# Mutating a nanobody against an acyl carrier protein

A serine in an Asp-Ser-Leu motif, the usual attachment point for an acyl carrier protein's phosphopantetheine arm, lies within this binding site. The target is an acyl carrier protein from unclassified Candidatus Epulonipiscium, and the binder is a nanobody.

Target sequence: MTFDKVKEIISNNLNIPISKIKLKSRLLHDFNADSLDLYQIVMNIEMDFDFEIDEKDIYKIKRVQDIVFIIDDKLSTDIDKKTENF

Starting nanobody: QVQLVETGGGLVQPGGSLRLSCAASGFRFVFASMGWARQVPGKGLEWVSYINFWGEISYQDSVKGRFTISRDNAKSTVYLQMNSLKPEDTAVYYCATRYVNVATLTLETSWGQGTQVTVSS

In silico complex, binder last:
């Protein structure tokens, strides 16, 4: 599940228990993430999911769910392209 | 190499307007906080405004309602729109960044060379 992998990445980068990470959690307000934290989370997401996040989408990240949406949107786009060819 | 290049300074009458621009390069702008400080003649350096990487904005009280900071992320540029200028706003204005150094995994600060703003009748 996308959320389960994202929780692990955030937990490891921010040293926060997985149980405290919710979809609506705010990276700044709830976890006090700084720009280095966000950089490292983004890098680890790109490595684990094997794609690049557009910078325009990085600027929109405020909550955990924003990251999950970016990943799920990419996966949905890839499925749609395969369906079109079929 | 980190570079910040300010433009848009000049001479303006009281009540006038100027727009400062700061073009940034040498770091990932998306992970940077950007700001403006000014050196008033005979006084120390003081912060004017900043916009952090989360998009939160802050202003010094003396410029609230007159100055507007903004960033154009596609152009890696930050702006300071200065309206209703007063003689007290006369200063050298510096662009500043707090950016991620990806080689050392640290947050670092860098400054531009400054641009002169003079408000005089």
């Amino acid at each position: 599940m996308t959320f389960d992998k994202v929780k692990e990445i955030i937990s490891n980068n921010l040293n926060i228990p997985i149980s405290k990470i919710k979809l609506k959690s705010r990276l700044l307000h709830d976890f006090n993430a700084d720009s280095l934290d966000l950089y490292q989370i983004v890098m680890n997401i790109e490595m684990d999911f094997d794609f690049e996040i557009d910078e325009k989408d990085i600027y929109k990240i405020k909550r955990v769910q924003d990251i999950v949406f970016i990943i799920d949107d990419k996966l949905s786009t890839d499925i749609d392209k395969k369906t079109e060819n079929f | 190499q980190v570079q910040l290049v300010e433009t848009g300074g000049g001479l303006v009458q009281p009540g006038g307007s100027l727009r400062l621009s700061c073009a940034a390069s040498g770091f990932r702008f998306v992970f940077a906080s950007m700001g403006w400080a000014r050196q008033v003649p005979g006084k120390g350096l003081e912060w004017v405004s900043y916009i952090n990487f989360w998009g939160e904005i802050s202003y010094q009280d003396s410029v609230k309602g007159r100055f507007t900071i903004s960033r154009d992320n596609a152009k890696s540029t930050v702006y300071l729109q200065m309206n209703s200028l007063k003689p007290e706003d006369t200063a050298v204005y510096y662009c500043a960044t707090r950016y991620v150094n990806v080689a050392t995994l640290t947050l670092e600060t860098s400054w531009g060379q400054g641009t002169q703003v003079t408000v005089s009748s």

Nothing here is measured: the structures are predicted, and each mutation's effect is inferred from how a model rates the interface. Numbering is sequential along each chain, with no antibody scheme. All mutations are in the binder, and each candidate is compared with the parent sequence, the best design so far.

## Tryptophan in place of Phe53

What does a larger ring do at this CDR2 position? The mutation is predicted to be harmless, with no gain, and the parent sequence stays. Both rings rest on target Asp34, Ser35 and Leu38. Binder Leu107 gains target Asp34, but binder Trp54 loses its hold on target Ala33 and Leu38, suggesting that adjacent tryptophans compete for room.

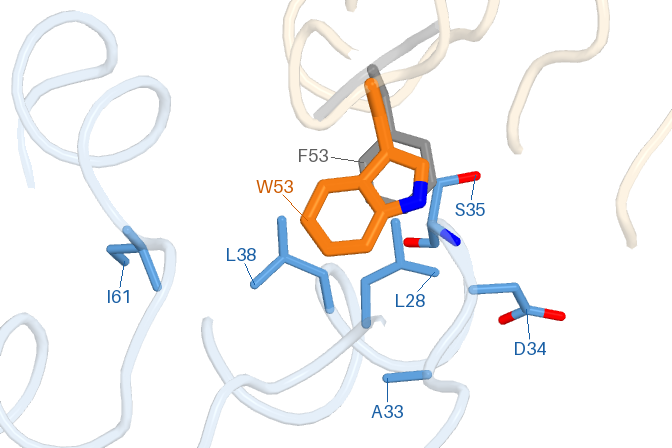
Tryptophan in place of Phe53 near target Asp34, Ser35 and Leu38, with the old side chain gray, the new one orange and target residues blue. Throughout, dashed lines are the polar contacts of just the one model drawn; the description keeps to bonds found in a majority of the models.

## Glutamate in place of Gly55

How does an acid fare further along CDR2? The candidate scores level with the parent sequence and is not kept. Like glycine, glutamate only grazes target Lys62, forming no salt bridge. Binder Trp54 trades a backbone hydrogen bond with target Ala33 for one with Ile61, and leaves Leu38.

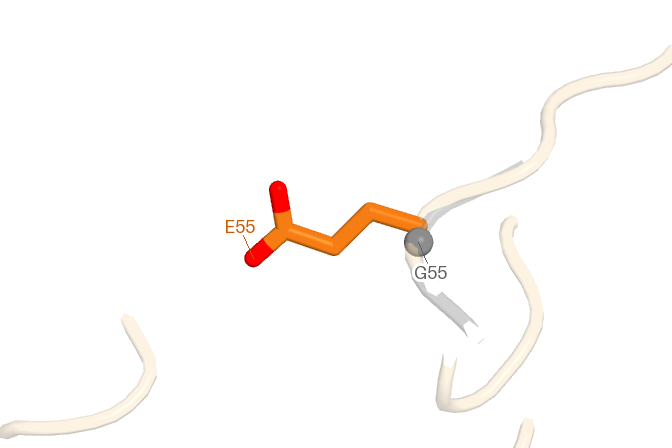
Glutamate in place of Gly55, with no target residue close enough to draw.

## Leucine in place of Phe31

What happens when this CDR1 side chain becomes aliphatic? The predicted effect is strongly negative. Phe31 lies against target Leu38, Tyr39, Val42 and Ile58, with a backbone hydrogen bond to Ser35. With leucine, the model finds no reliable binding arrangement. The broad ring probably fills this hydrophobic patch in a way the smaller side chain cannot.

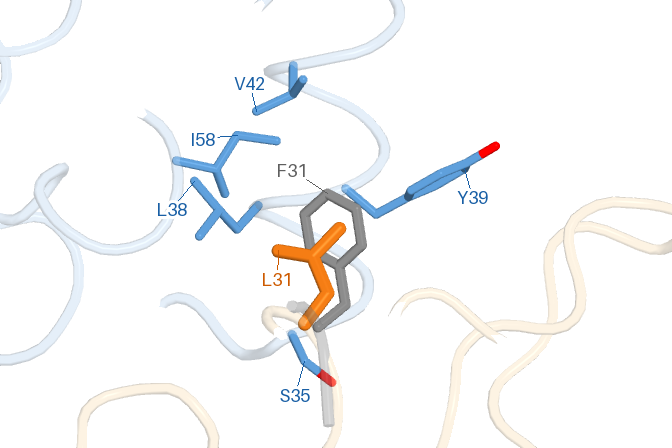
Leucine in place of Phe31, with target Ser35, Leu38, Tyr39, Val42 and Ile58.

## Leucine in place of Phe53, phenylalanine in place of Val102, isoleucine in place of Thr106

How do these CDR2 and CDR3 mutations combine? The candidate scores far below the parent sequence, and its placement is uncertain. It removes the ring lying over target Asp34, Ser35 and Leu38, enlarges a contact with Tyr39, and alters a residue that skims Leu36. No single mutation can be blamed.

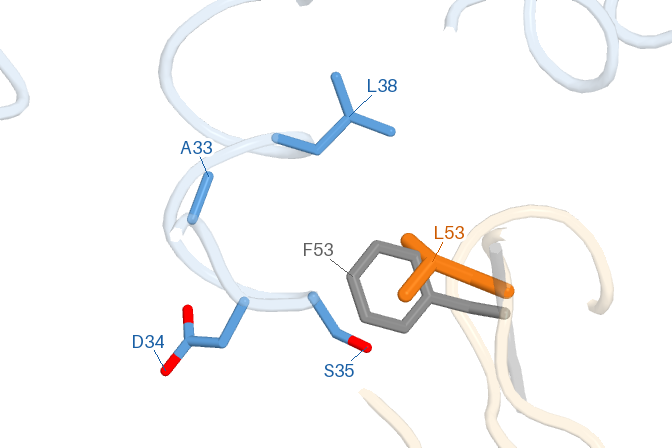
Leucine in place of Phe53, with target Ala33, Asp34, Ser35 and Leu38.

## Phenylalanine in place of Glu56, asparagine in place of Val100, threonine in place of Val102

What follows from an aromatic CDR2 residue and a more polar CDR3? The combination is predicted to be very harmful, leaving no dependable model of the complex. Glu56 only brushes target Leu28, whereas Val100 meets Ser35, Leu36 and Tyr39, and Val102 meets Tyr39. Losing nonpolar packing is a plausible cause, though the mutations are not separated.

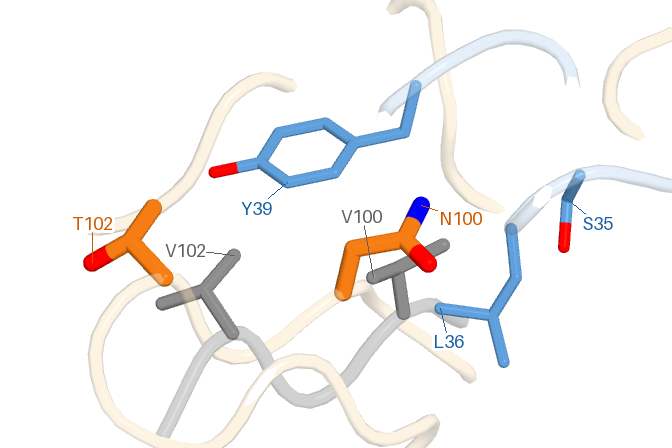
Asparagine in place of Val100 and threonine in place of Val102, with target Ser35, Leu36 and Tyr39.

## Alanine in place of Trp54

What comes of trimming this CDR2 side chain to a methyl group? The candidate scores above the parent sequence and replaces it. Tryptophan touches target Leu27, Leu28, Ala33, Leu38 and Lys62, while alanine keeps only the backbone hydrogen bond to Lys62. Binder Phe53 now reaches target Leu28, so the bulky neighbor may have been hindering its fit.

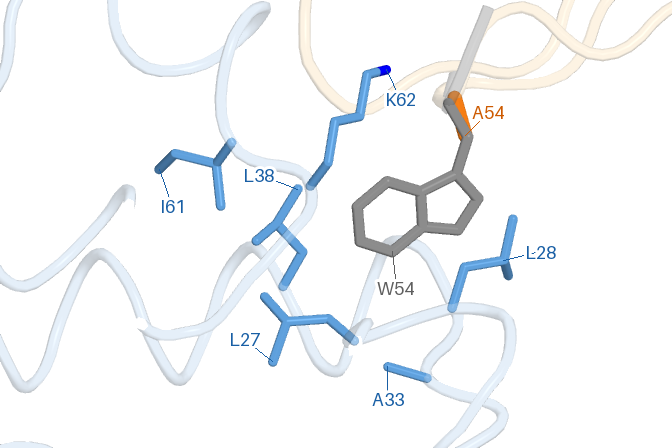
Alanine in place of Trp54, with target Leu27, Leu28, Ala33, Leu38 and Lys62.

## Asparagine in place of Phe53

How does a small amide fare beside the new Ala54? The predicted effect is negative. Phenylalanine covers target Leu28, Asp34, Ser35 and Leu38, but asparagine merely grazes Ser35, Leu38 and Tyr59. Binder Ala54 also swaps its hydrogen bond to target Lys62 for simple packing. The amide seems too small and polar to cover the leucines.

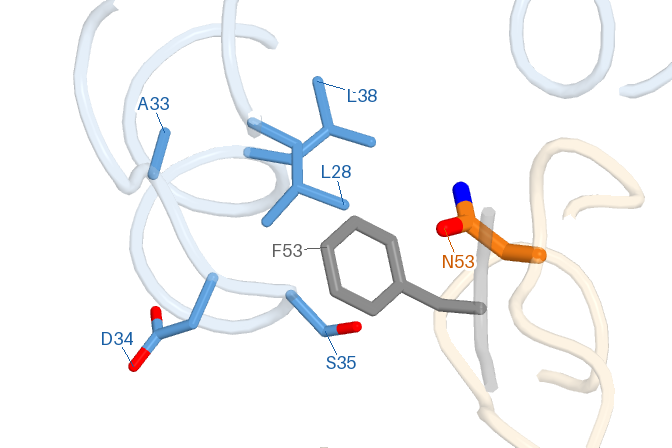
Asparagine in place of Phe53, with target Leu28, Asp34, Ser35 and Leu38.

## Isoleucine in place of Val100

What does one extra carbon do here in CDR3? The candidate scores far below the parent sequence. Isoleucine keeps valine's contacts with target Leu36 and Tyr39 but loses Ser35. A tight fit could be responsible, although this modest change hardly explains so large a drop.

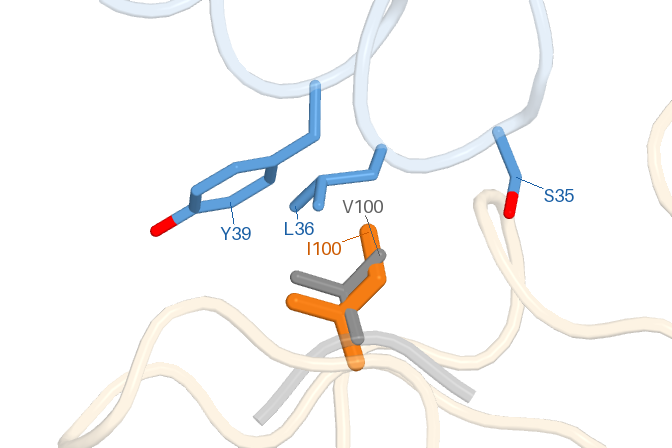
Isoleucine in place of Val100, with target Ser35, Leu36 and Tyr39.

## Alanine in place of Val30, leucine in place of Phe31, threonine in place of Leu105

What if side chains shrink in both CDR1 and CDR3? The set is predicted to be very harmful, and the model cannot place the binder with confidence. In the parent sequence, Val30 meets target Glu55, Ile58 and Tyr59, Phe31 covers the adjoining patch, and Leu105 touches target Tyr39. Leucine at 31 is damaging alone, so it could account for this result.

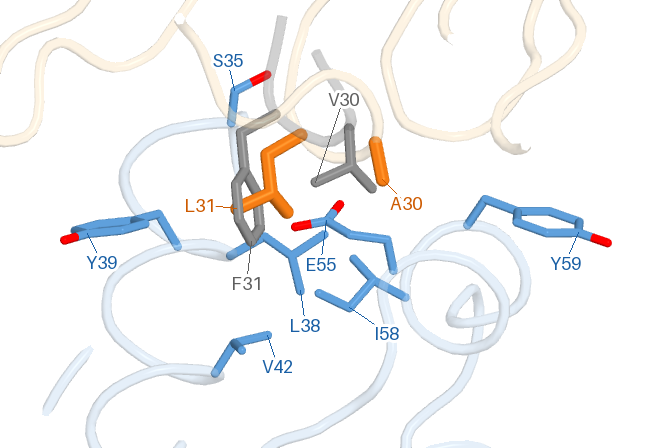
Alanine in place of Val30 and leucine in place of Phe31, with target Leu38, Tyr39, Ile58 and Tyr59.

## Lysine in place of Leu107

How does a positive charge fare late in CDR3? Its predicted effect is strongly negative. Lysine retains leucine's contacts with target Asp34 and Leu36 and adds a salt bridge to Asp34, but binder Phe31 loses its backbone hydrogen bond to target Ser35. The new ion pair apparently fails to compensate for a disturbed fit.

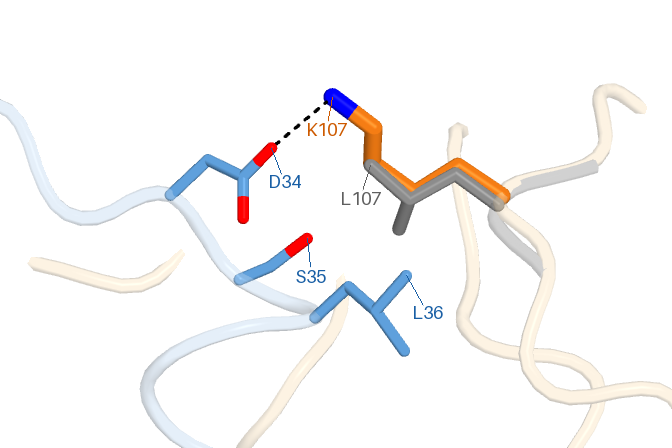
Lysine in place of Leu107, with target Asp34, Ser35 and Leu36.

## Phenylalanine in place of Val30, lysine in place of Val102, valine in place of Leu107

What results from changing these CDR1 and CDR3 hydrophobes together? The candidate scores far below the parent sequence, with no trustworthy arrangement of the complex. It adds bulk by target Ile58 and Tyr59, puts charge by Tyr39, and shortens the side chain at Asp34 and Leu36. Any of these could contribute.

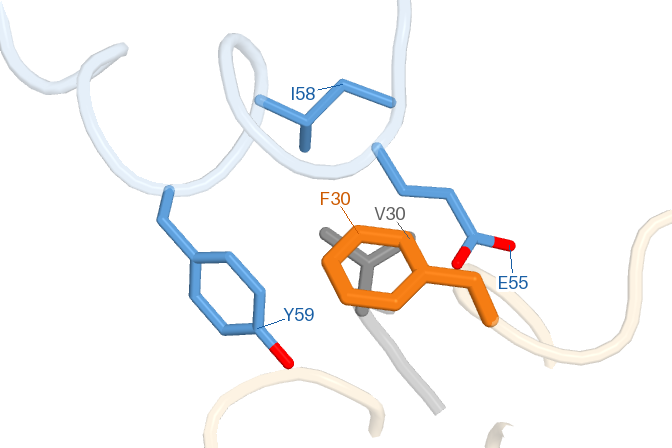
Phenylalanine in place of Val30, with target Glu55, Ile58 and Tyr59.

## Tryptophan in place of Phe53, threonine in place of Val102, proline in place of Thr109

How does this trio fare across CDR2 and CDR3? It is predicted to be helpful, and the candidate becomes the parent sequence. Trp53 keeps phenylalanine's contacts and adds target Ala33, packing against it and hydrogen bonding to its backbone. Thr102 still meets target Tyr39, and position 109 has no lasting contact before or after. Binder Ala54 may leave room that tryptophan lacked earlier, but the gain belongs to the mutations jointly.

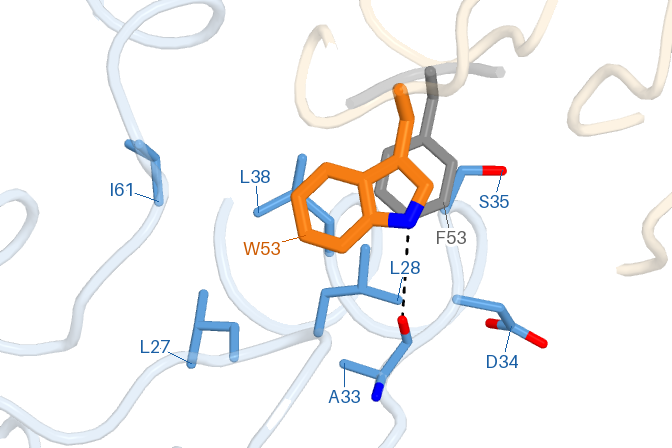
Tryptophan in place of Phe53, with target Leu28, Ala33, Asp34, Ser35 and Leu38.

## Aspartate in place of Ser58

Does a negative charge at this CDR2 position matter? The predicted effect is neutral, so the parent sequence stays. Neither side chain makes steady contact with the target, consistent with the lack of change.

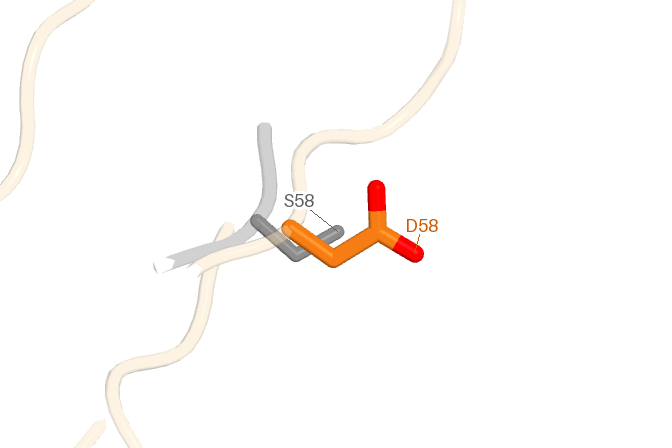
Aspartate in place of Ser58, with no target residue near enough to show.

## Tyrosine in place of Phe29, alanine in place of Thr102, tyrosine in place of Thr106

What do two tyrosines and an alanine do in CDR1 and CDR3? The candidate scores below the parent sequence. Positions 29 and 106 still only skim target Tyr59 and Leu36, respectively, while alanine gives up most of threonine's contact with target Tyr39. That loss is a possible cause, though it is not tested alone.

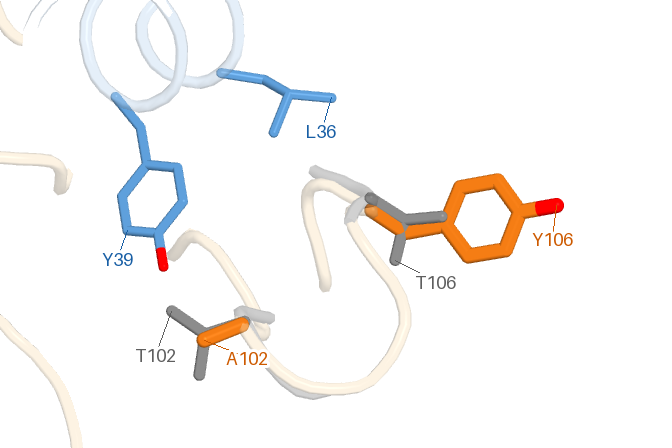
Alanine in place of Thr102 and tyrosine in place of Thr106, with target Leu36 and Tyr39.

## Phenylalanine in place of Val30

How does this CDR1 mutation behave by itself? It is predicted to be very harmful. The ring keeps target Ile58 and Tyr59 and reaches Leu38, but loses Glu55 and the backbone hydrogen bond to Tyr59. CDR2 moves toward target Leu27 and Leu28, losing packing at Ala33 and His29, while binder Leu107 leaves target Asp34. The extra bulk appears to shift the whole interface.

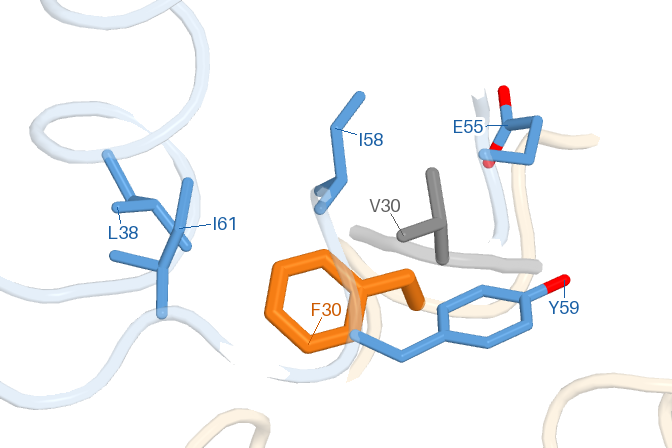
Phenylalanine in place of Val30, with target Leu38, Glu55, Ile58 and Tyr59.

## Phenylalanine in place of Leu107

What does an aromatic ring do at this CDR3 position? The candidate scores far below the parent sequence. Phenylalanine adds target Ser35 to leucine's contacts with Asp34 and Leu36. However, binder Phe31 loses target Val42, and binder Trp53 loses both packing and hydrogen bonding at target Ala33. As with lysine, a local gain seems to unsettle other loops.

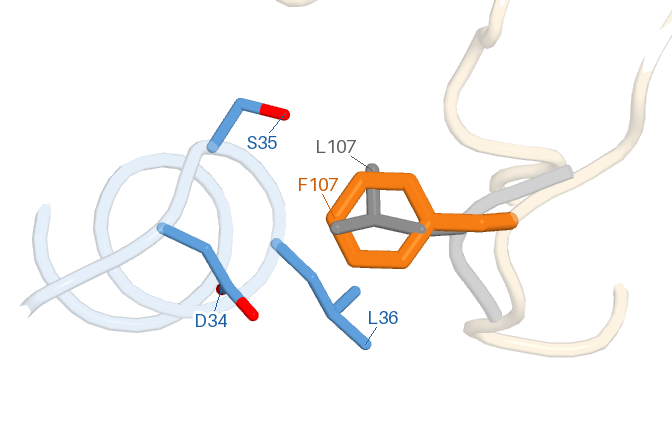
Phenylalanine in place of Leu107, with target Asp34, Ser35 and Leu36.

## Aspartate in place of Ser33

What does an acid do at this CDR1 position? The predicted effect is positive, and the candidate takes over as the parent sequence. Neither serine nor aspartate touches the target consistently, so the contacts do not explain the gain.

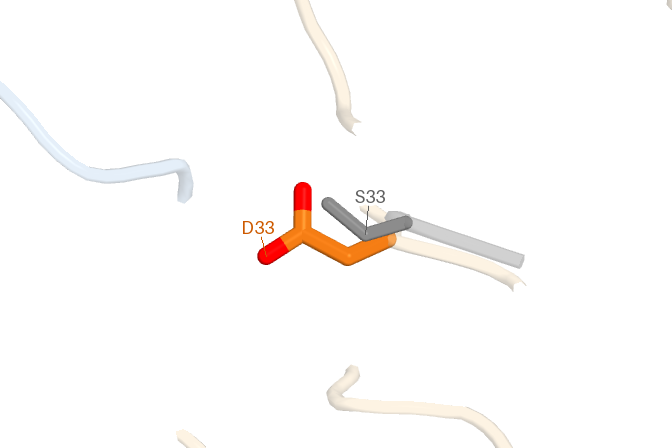
Aspartate in place of Ser33, with no target residue within drawing range.

## Lysine in place of Arg28, asparagine in place of Ala32, arginine in place of Trp53

How do these CDR1 and CDR2 mutations act together? They are predicted to be very harmful. Lys28 lies against target Tyr39 and lacks arginine's salt bridge to Glu55. Position 32 still just brushes target Ser35. Arg53 hydrogen bonds to the backbone of target Ile58 and Ile61, but retains only Leu38 from tryptophan's broad footprint. The losses at binder positions 28 and 53 may both matter.

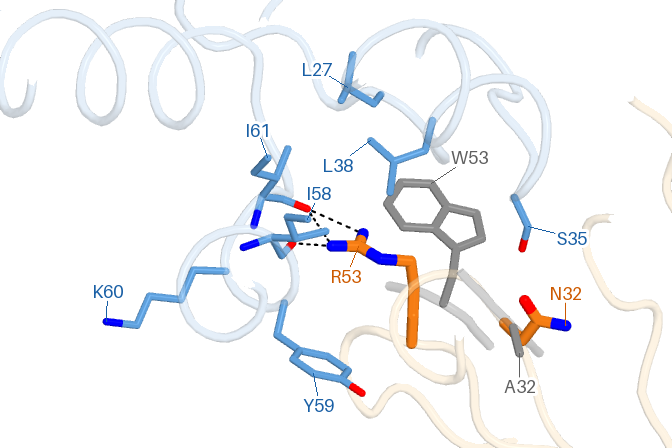
Asparagine in place of Ala32 and arginine in place of Trp53, with target Ser35, Leu38, Ile58 and Ile61.

## The resulting design

The best design carries aspartate in place of Ser33, tryptophan in place of Phe53, alanine in place of Trp54, threonine in place of Val102 and proline in place of Thr109. It scores far above the starting nanobody, and its interface is predicted with confidence.

Final sequence: QVQLVETGGGLVQPGGSLRLSCAASGFRFVFADMGWARQVPGKGLEWVSYINWAGEISYQDSVKGRFTISRDNAKSTVYLQMNSLKPEDTAVYYCATRYVNTATLTLEPSWGQGTQVTVSS

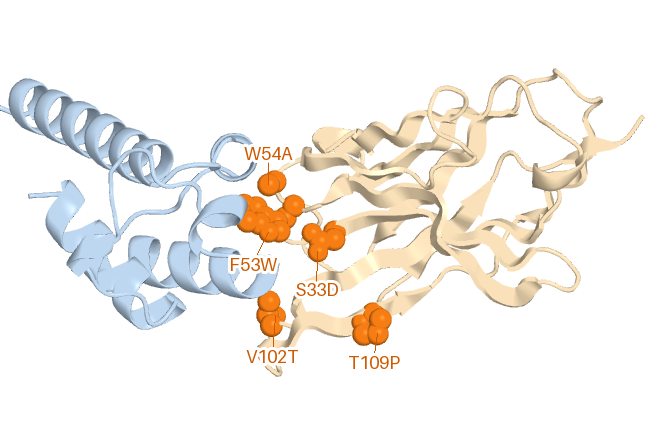
The whole final complex, with the target pale blue, the binder pale orange and side chains that differ from the start as orange spheres.

## What this target wants from a binder

In CDR1, the predictions favor phenylalanine at 31 over target Leu38, Tyr39, Val42 and Ile58, beside a compact valine at 30 whose backbone bonds to target Tyr59. Binder Arg28 pairs with target Glu55, though its contribution is not isolated. Aspartate at binder 33 is favored for reasons unknown.

In CDR2, they favor a large aromatic at 53, spanning target Leu27, Leu28, Ala33, Asp34, Ser35 and Leu38, with a small neighbor at 54. Binder Glu56 adds a hydrogen bond to target His29.

In CDR3, they favor valine at 100 and leucine at 107 around target Leu36, with binder Thr102 and Leu105 against target Tyr39.

The predictions argue against shrinking binder Phe31, enlarging Val30 or Val100, putting a small polar residue at 53, and placing lysine or phenylalanine at 107. An added contact offers little when it comes at the expense of the fit elsewhere.